# Design review of a minibinder for 5-formyltetrahydrofolate cyclo-ligase

The target is 5-formyltetrahydrofolate cyclo-ligase from Lactobacillaceae.

Target sequence: MNENKKLVRKQFISRIQNLVPEDKLRQEATLVTKLTQQKAWQMAKVIAVTMSQGFELNTMSLIKAAQAASKVVVIPRTLPKRQMEFVELNSATKFEKSAFGIQEPVNGQVYLPTDIDLIIVPGVAFTPNGHRLGFGGGYYDRYLARYKGQTISLALSAQVADEEAWPHESFDIDVQQVLTCLDK

Starting binder: DDYDDDDDYEEMMEEFLDIYDEQKAKLREKYKDDPELFEEAVERLRQFFLGMFRRNLGRDFVKKFQKLLNSR

A model of the two together, with the target as the first chain:
């Protein structure tokens, strides 16, 4: 049923793991610059994004750019049954203490889907036309099914796939725009 | 019909543990003559997986996955 997706996930996780650190840093800077040039970013007052740690695509400069532009940043917190909610990130935000665990907020105002202007959607791999391969949990697919605002994903070169790299199923929710470091 | 998170976590953990084990085996071969470099590379591999999962799969998944990695 999802054996092709598992194989593709394995391949792209390996590609991401092998990305040269200096190239990753350059691409992250390029992607953030491209993001801030989008109308969806410029018009957004409330932006949802994950807080990255470790070797994943680093979202901290994106978060800082949003805060410098006086935007509200909301970050995800998981709920039972593969649901999630977004909670405001500010100086009063408290997190679970774990050196390597997930950084989910334990306090803060919850923002509803109708309150969020733009979601930066994570994934393992993306196609230029908006297909997204997630981690198999379905958290973002469930959330995006009831979200009507703007969606953008930032794709490192290691995460860009051909349009037919995996089967697209009815429950897979596309993102509206995928930003890459490619000229087109 | 909703499924239990624990059941789904087991299948997902098996998938990602297989990937981790395969990558660790490649590192073992690459650094077969340098145990200190091997251990550094394995630690970077652990942080890679944990970092990627923190954004996408929830704290319970990450905590369980970290425990499985610690036993390997």
């Amino acid at each position: 049923m999802n054996e092709n997706k598992k194989l593709v996930r394995k391949q792209f996780i390996s590609r991401i793991q092998n990305l040269v650190p200096e190239d990753k840093l350059r691409q992250e800077a390029t992607l953030v610059t491209k993001l801030t040039q989008q109308k969806a970013w410029q018009m957004a007052k409330v932006i949802a994004v994950t807080m990255s740690q470790g070797f994943e695509l680093n979202t901290m400069s994106l978060i800082k750019a949003a805060q410098a532009a006086s935007k509200v940043v909301v970050i995800p917190r998981t709920l039972p049954k593969r649901q999630m909610e977004f909670v405001e990130l500010n100086s009063a935000t408290k997190f679970e203490k774990s050196a390597f665990g997930i950084q989910e907020p334990v306090n803060g105002q919850v923002y509803l889907p109708t309150d969020i202007d733009l979601i930066i959607v994570p994934g393992v791999a993306f196609t230029p036309n908006g297909h997204r391969l997630g981690f198999g949990g379905g958290y973002y697919d469930r959330y995006l099914a009831r979200y009507k605002g703007q969606t953008i994903s930032l794709a490192l070169s290691a995460q860009v796939a051909d349009e037919e790299a995996w089967p697209h199923e009815s429950f897979d929710i596309d993102v509206q725009q995928v930003l890459t470091c490619l000229d087109k | 019909d909703d499924y239990d998170d624990d059941d789904d976590y087991e299948e997902m953990m098996e998938e990602f543990l297989d990937i981790y084990d395969e990558q660790k085996a490649k590192l073992r071969e690459k650094y077969k003559d340098d145990p200190e470099l091997f251990e550094e590379a394995v630690e970077r591999l652990r942080q890679f997986f944990l970092g990627m999962f923190r954004r996408n799969l929830g704290r319970d998944f990450v905590k369980k996955f970290q425990k499985l990695l610690n036993s390997r």

All structures and binding outcomes here are computed predictions, not laboratory measurements.

## Glu22Asp

Glu22Asp yields a binder predicted to grip the target about as firmly as the starting design, which remains the baseline. Glu22, on the binder's first helix, forms a salt bridge with target Lys10. The shorter aspartate only rests against that lysine, while binder Asp18 picks up a salt bridge to it, plausibly offsetting the loss.

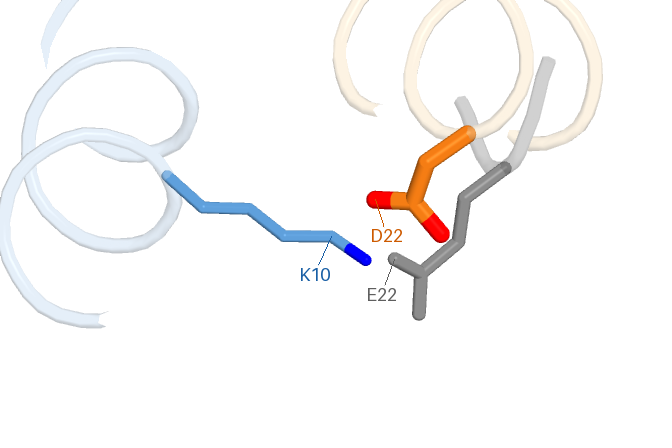
Glu22Asp beside target Lys10, with the old side chain in gray, the new one in orange and the target in blue. Each close-up shows one of several predicted models, with close polar atoms joined by dashes; the text follows the consensus of the predictions, so the two can differ.

## Phe16Met

Phe16Met is predicted to harm binding and is dropped. Phe16, on the first helix, lies against target Arg9 and Ile13. The mutant cannot be placed reliably on the target, so its contacts are unknown, but a flexible methionine may cover this patch less well than a rigid ring.

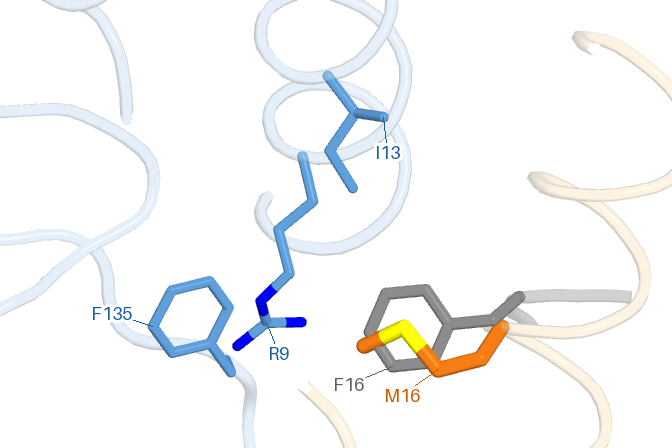
Phe16Met with target Arg9, Ile13 and Phe135.

## Glu22Trp

The Glu22Trp mutant's modelled grip is looser than before, so the baseline keeps Glu22. Tryptophan cannot form the salt bridge to target Lys10, and no dependable bound arrangement emerges. Since aspartate is tolerated here, the likely problem is the lost negative charge, the added bulk or both.

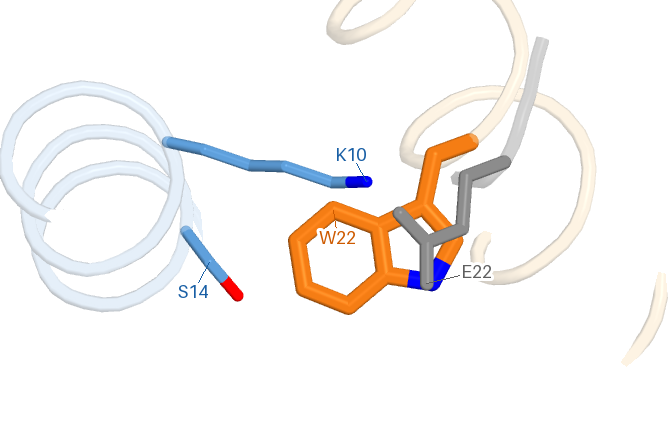
Glu22Trp with target Lys10 and Ser14.

## Leu45Tyr

When Leu45Tyr goes into the binder, predicted affinity falls, and the edit is set aside. Leu45, on the second helix, touches target Gln17. A larger ring bearing a hydroxyl may fit poorly here, though the mutant's placement is too uncertain to show this.

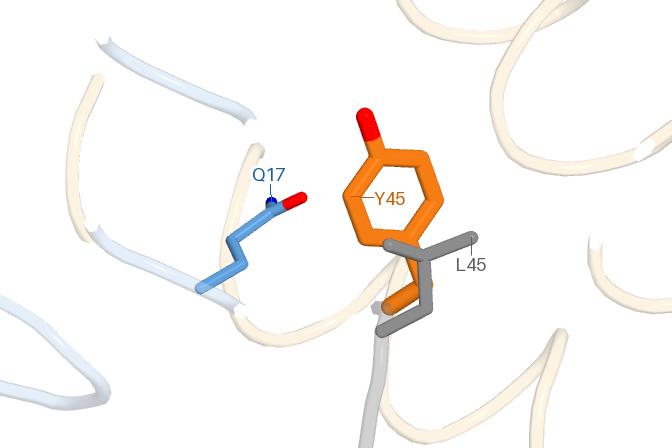
Leu45Tyr beside target Gln17.

## Phe49Leu

With Phe49Leu, the binder's computed hold loosens, and the baseline stands. Phe49, on the second helix, only grazes target Ile13, and the mutant has no trustworthy docked position. The contacts do not explain the loss; perhaps the ring supports the binder's own fold.

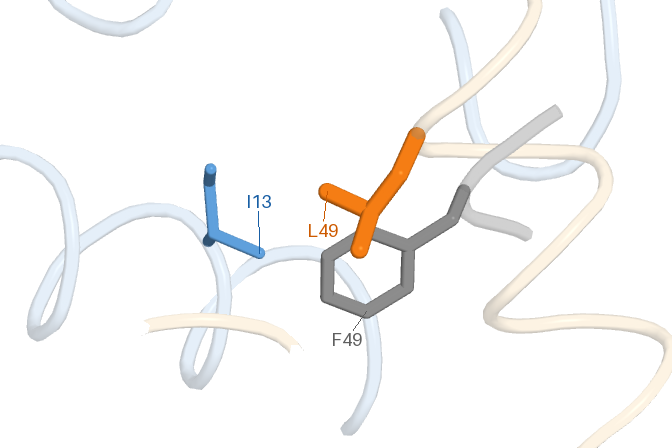
Phe49Leu beside target Ile13.

## Arg59Glu and Gln66Lys

Arg59Glu and Gln66Lys together yield a binder expected to grip less firmly than the baseline, and neither is kept. Both sit on the third helix. Arg59 forms a salt bridge with target Glu96 and touches target Ile102, while Gln66 leans on target Phe100.

How the mutant binds is unresolved. A glutamate in place of Arg59 could repel target Glu96, but the effects of the two edits cannot be separated.

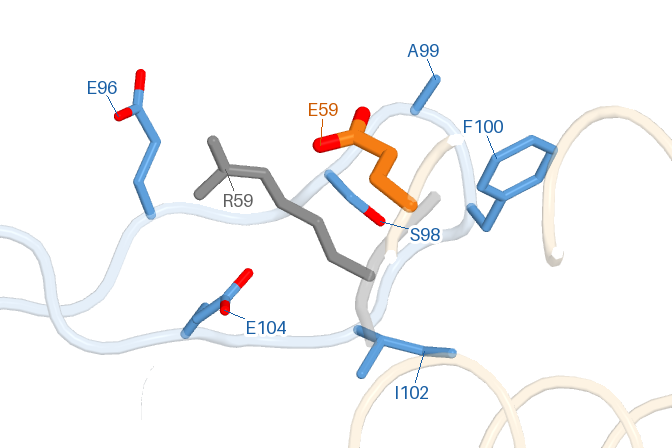
Arg59Glu with nearby target residues, including Glu96, Phe100, Ile102 and Glu104.

## Arg54Leu and Asn56Glu

Arg54Leu and Asn56Glu together are predicted to benefit binding, and this mutant becomes the baseline. On the second helix, Arg54 hydrogen-bonds to target Gln53 and the backbone of target Phe100, and lies along target Phe100, Gly101 and Ile102. Leu54 gives up the hydrogen bonds and nestles against target Phe100, Ile102 and Glu104. Binder Glu56 retains the asparagine's contact with target Phe135 and adds a salt bridge to target Arg132.

The whole binder also shifts. Its Asp18 pairs with target Lys10, and its Gln23 and Lys26 reach target Ser14. In exchange, binder Met12, Phe16 and Leu45 lose touch with target Gly137, Ile13 and Gln17, respectively. Leucine on a largely hydrophobic patch and an acid facing arginine both make chemical sense, but neither edit can take the credit alone.

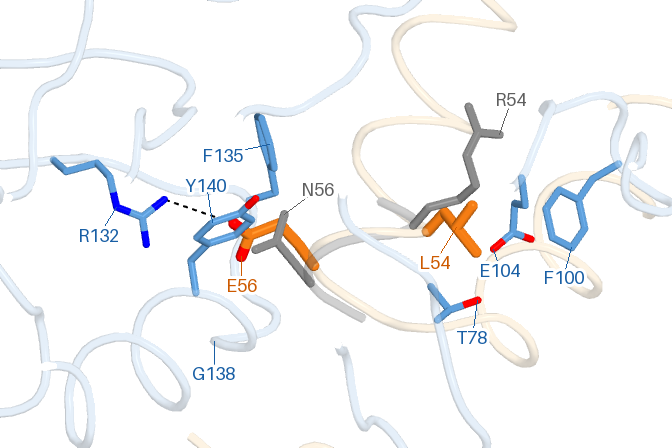
Arg54Leu and Asn56Glu, with the old binder laid onto the new pose, among target residues including Phe100, Glu104, Arg132 and Phe135.

## Gly51Met

The Gly51Met mutant's predicted grip is far looser than the baseline's, so glycine stays. Gly51, on the second helix, just brushes target Gln53 and Ile102. No reliable complex is found for the mutant. The helix probably runs too close to the target here to admit a long side chain.

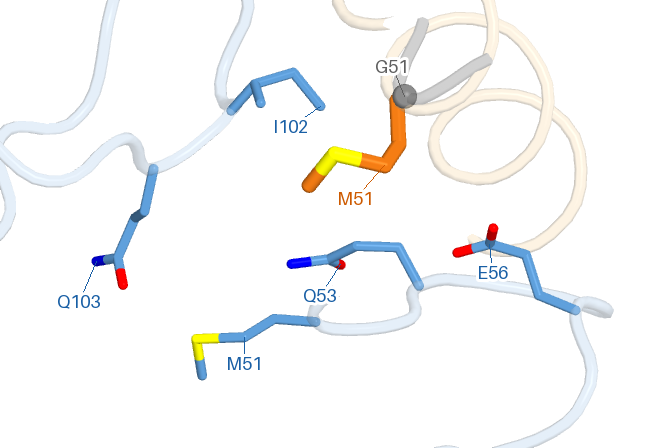
Gly51Met with target Met51, Gln53, Glu56, Ile102 and Gln103.

## Phe48Leu

When Phe48Leu is introduced, computed affinity falls sharply, and the edit is discarded. Phe48, on the second helix, sits against target Ile13, Phe55 and Glu56. The leucine's contacts cannot be established, but it is also hydrophobic, which suggests that this site depends on the ring's size and flat shape.

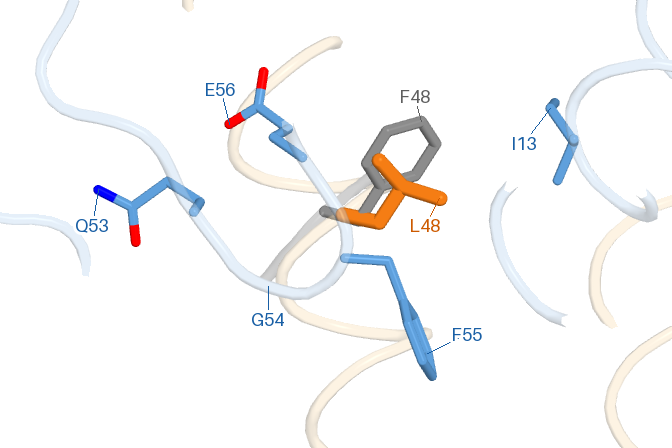
Phe48Leu with target Ile13, Gln53, Gly54, Phe55 and Glu56.

## Leu57Glu

With Leu57Glu, the modelled hold loosens greatly, and the baseline keeps leucine. Leu57, late in the second helix, lies against target Gly137, whereas the mutant's position is uncertain. A plausible cause is the cost of taking a charged group out of water against this loop without a positive partner.

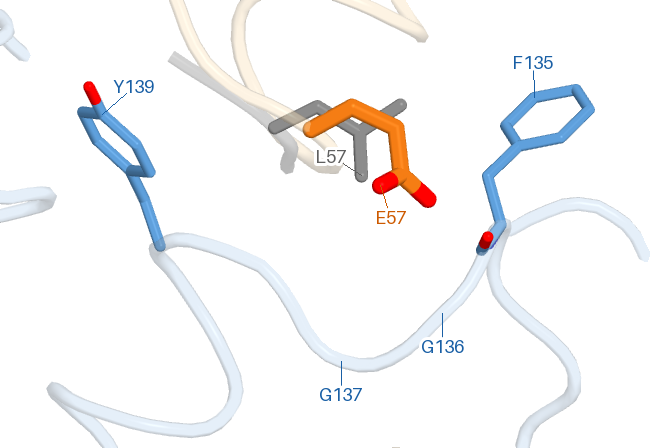
Leu57Glu with target Phe135, Gly136, Gly137 and Tyr139.

## Met52Ser

Met52Ser yields a binder predicted to grip more firmly, and it becomes the baseline. Met52, on the second helix, contacts target Phe135. Serine preserves that contact and adds a hydrogen bond to target Glu56.

Nearby, the backbone of binder Leu54 gains a hydrogen bond to target Thr78, binder Arg55 reaches target Pro76, and binder Glu56 hydrogen-bonds to the backbone of target Phe135. Binder Leu57 leaves target Gly137. The small polar side chain seems to give the target's acid a partner while letting the helix seat more closely.

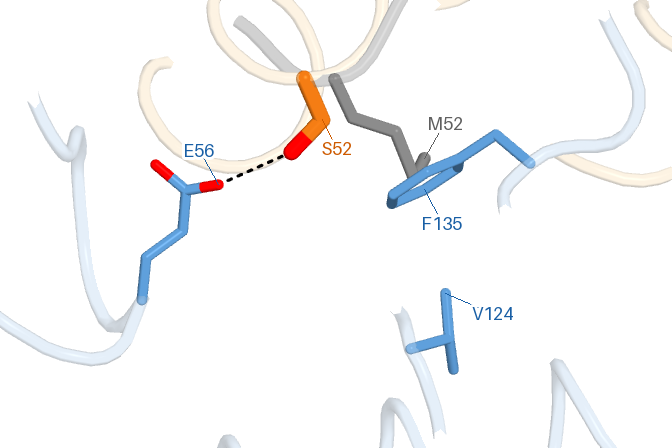
Met52Ser with target Glu56, Val124 and Phe135.

## Gln23Glu

For predicted binding, Gln23Glu is beneficial, and it joins the baseline. Gln23, on the first helix, touches target Ser14 and Gln17. Glutamate leaves Gln17 but stays against Ser14 and now hydrogen-bonds to it, while binder Arg44 loses contact with target Phe55. A carboxylate is a good acceptor for a serine hydroxyl, which may account for the gain.

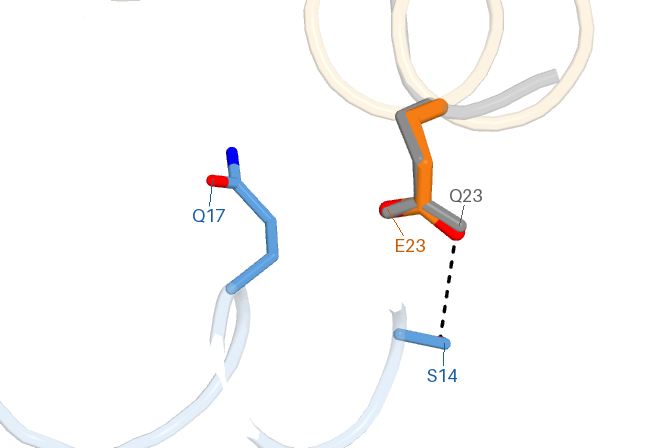
Gln23Glu with target Ser14 and Gln17.

## Gln47Lys

The Gln47Lys mutant's computed grip is about the same as before, so the edit is not carried forward. At this second-helix position, both side chains rest on target Gln53, and the new charge finds no salt bridge. Binder Leu57 moves from target Phe135 to Gly137, and hydrogen bonds to target Thr78 and the backbone of target Met51 disappear. The contacts do not show why those losses cost so little.

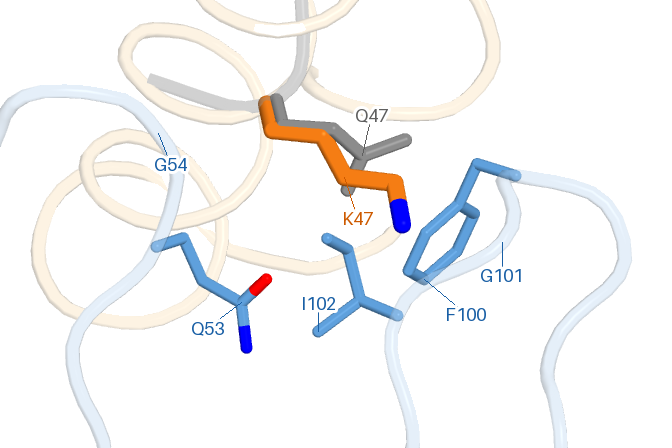
Gln47Lys with target Gln53, Gly54, Phe100, Gly101 and Ile102.

## Phe48Met

Putting Phe48Met into the binder lowers its expected affinity, and the baseline is unchanged. Phe48 now spans target Ile13, Phe55, Glu56 and Phe135, whereas methionine reaches only target Gly54 and Phe55. Binder Phe49 and Leu50 lose target Ile13 and Ile102, respectively, and the backbone hydrogen bond from binder Leu54 to target Thr78 breaks.

New contacts from binder Asp8 and Tyr9 to target Arg82, and from binder Phe16 to target Ile13, apparently do not compensate. As with leucine, being hydrophobic seems insufficient to replace the ring.

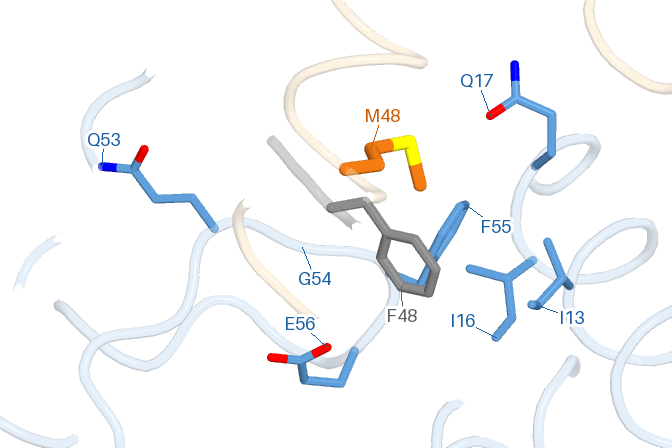
Phe48Met with surrounding target residues, including Ile13, Gly54, Phe55 and Glu56.

## Met12Ile and Phe48Met

With Met12Ile and Phe48Met together, the predicted hold loosens against the baseline, and neither edit is adopted. Met12, on the first helix, lies against target Gly136, while the shorter, branched isoleucine only skims target Phe135 and Gly136. Met48 keeps target Phe55 and Glu56 but lacks the ring's contacts with Ile13 and Phe135.

Binder Glu23, Leu54 and Arg55 lose hydrogen bonds to the target, and binder Arg44 comes close to the like charge of target Lys24. Phe48Met is unfavorable alone and could explain the result, leaving the effect of Met12Ile unclear.

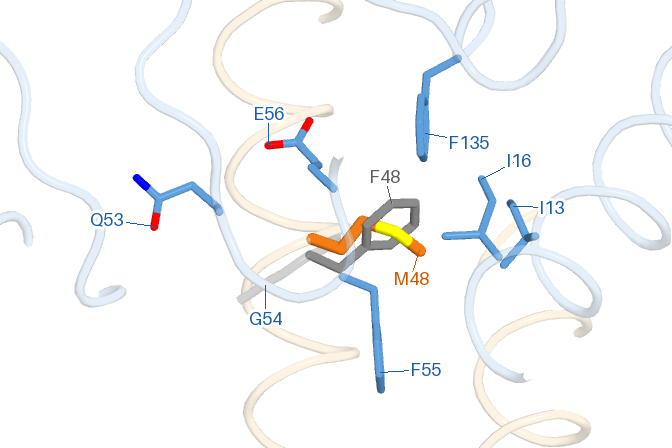
Phe48Met in the double mutant, with target residues including Ile13, Phe55, Glu56 and Phe135.

## The design with Gln23Glu, Met52Ser, Arg54Leu and Asn56Glu

The best design is the baseline reached with Gln23Glu, which also carries Met52Ser, Arg54Leu and Asn56Glu. It is predicted to bind far better than the start, and its interface is modelled with confidence.

Final binder: DDYDDDDDYEEMMEEFLDIYDEEKAKLREKYKDDPELFEEAVERLRQFFLGSFLRELGRDFVKKFQKLLNSR

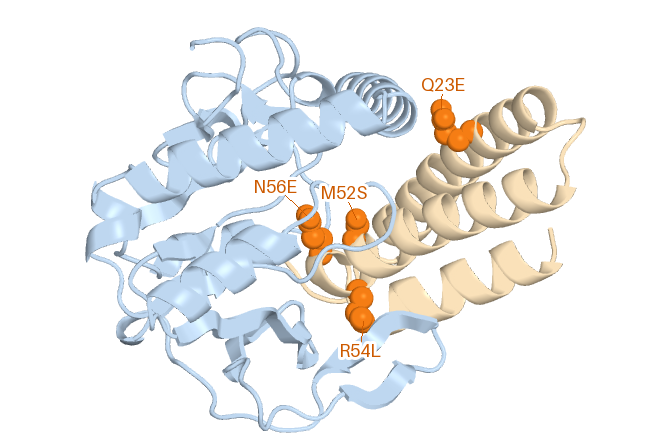
The whole final complex, with the target in pale blue, the binder in pale orange and the side chains that differ from the start as orange spheres.

## What this target wants from a binder

The predictions favor an interface centered on the binder's second helix. Position 48 suits phenylalanine, which spans target Ile13, Phe55 and Phe135 and outperforms both leucine and methionine. Small residues suit the next turn: glycine at 51, and serine at 52 to hydrogen-bond with target Glu56. Leucine at 54, against target Phe100 and Ile102, and glutamate at 56, facing target Arg132, are supported as a pair. Binder Leu45, Phe49 and Leu57 are worth retaining, and binder Arg55, though never edited, pairs with target Glu56 in both the starting and final models.

On the first helix, the predictions favor keeping Phe16, with acids facing target Lys6, Arg9 and Lys10. Either acid serves at position 22, and glutamate at 23 engages target Ser14. The third helix covers target Phe100, and its Arg59 ends up paired with target Glu104, although that arginine is never tested alone.

The largest predicted losses come from adding bulk at binder position 51, shrinking the ring at 48 to leucine and placing an acid at 57. The predictions also argue against tryptophan at 22, tyrosine at 45, giving up the ring at 16 or 49, and combining Arg59Glu with Gln66Lys.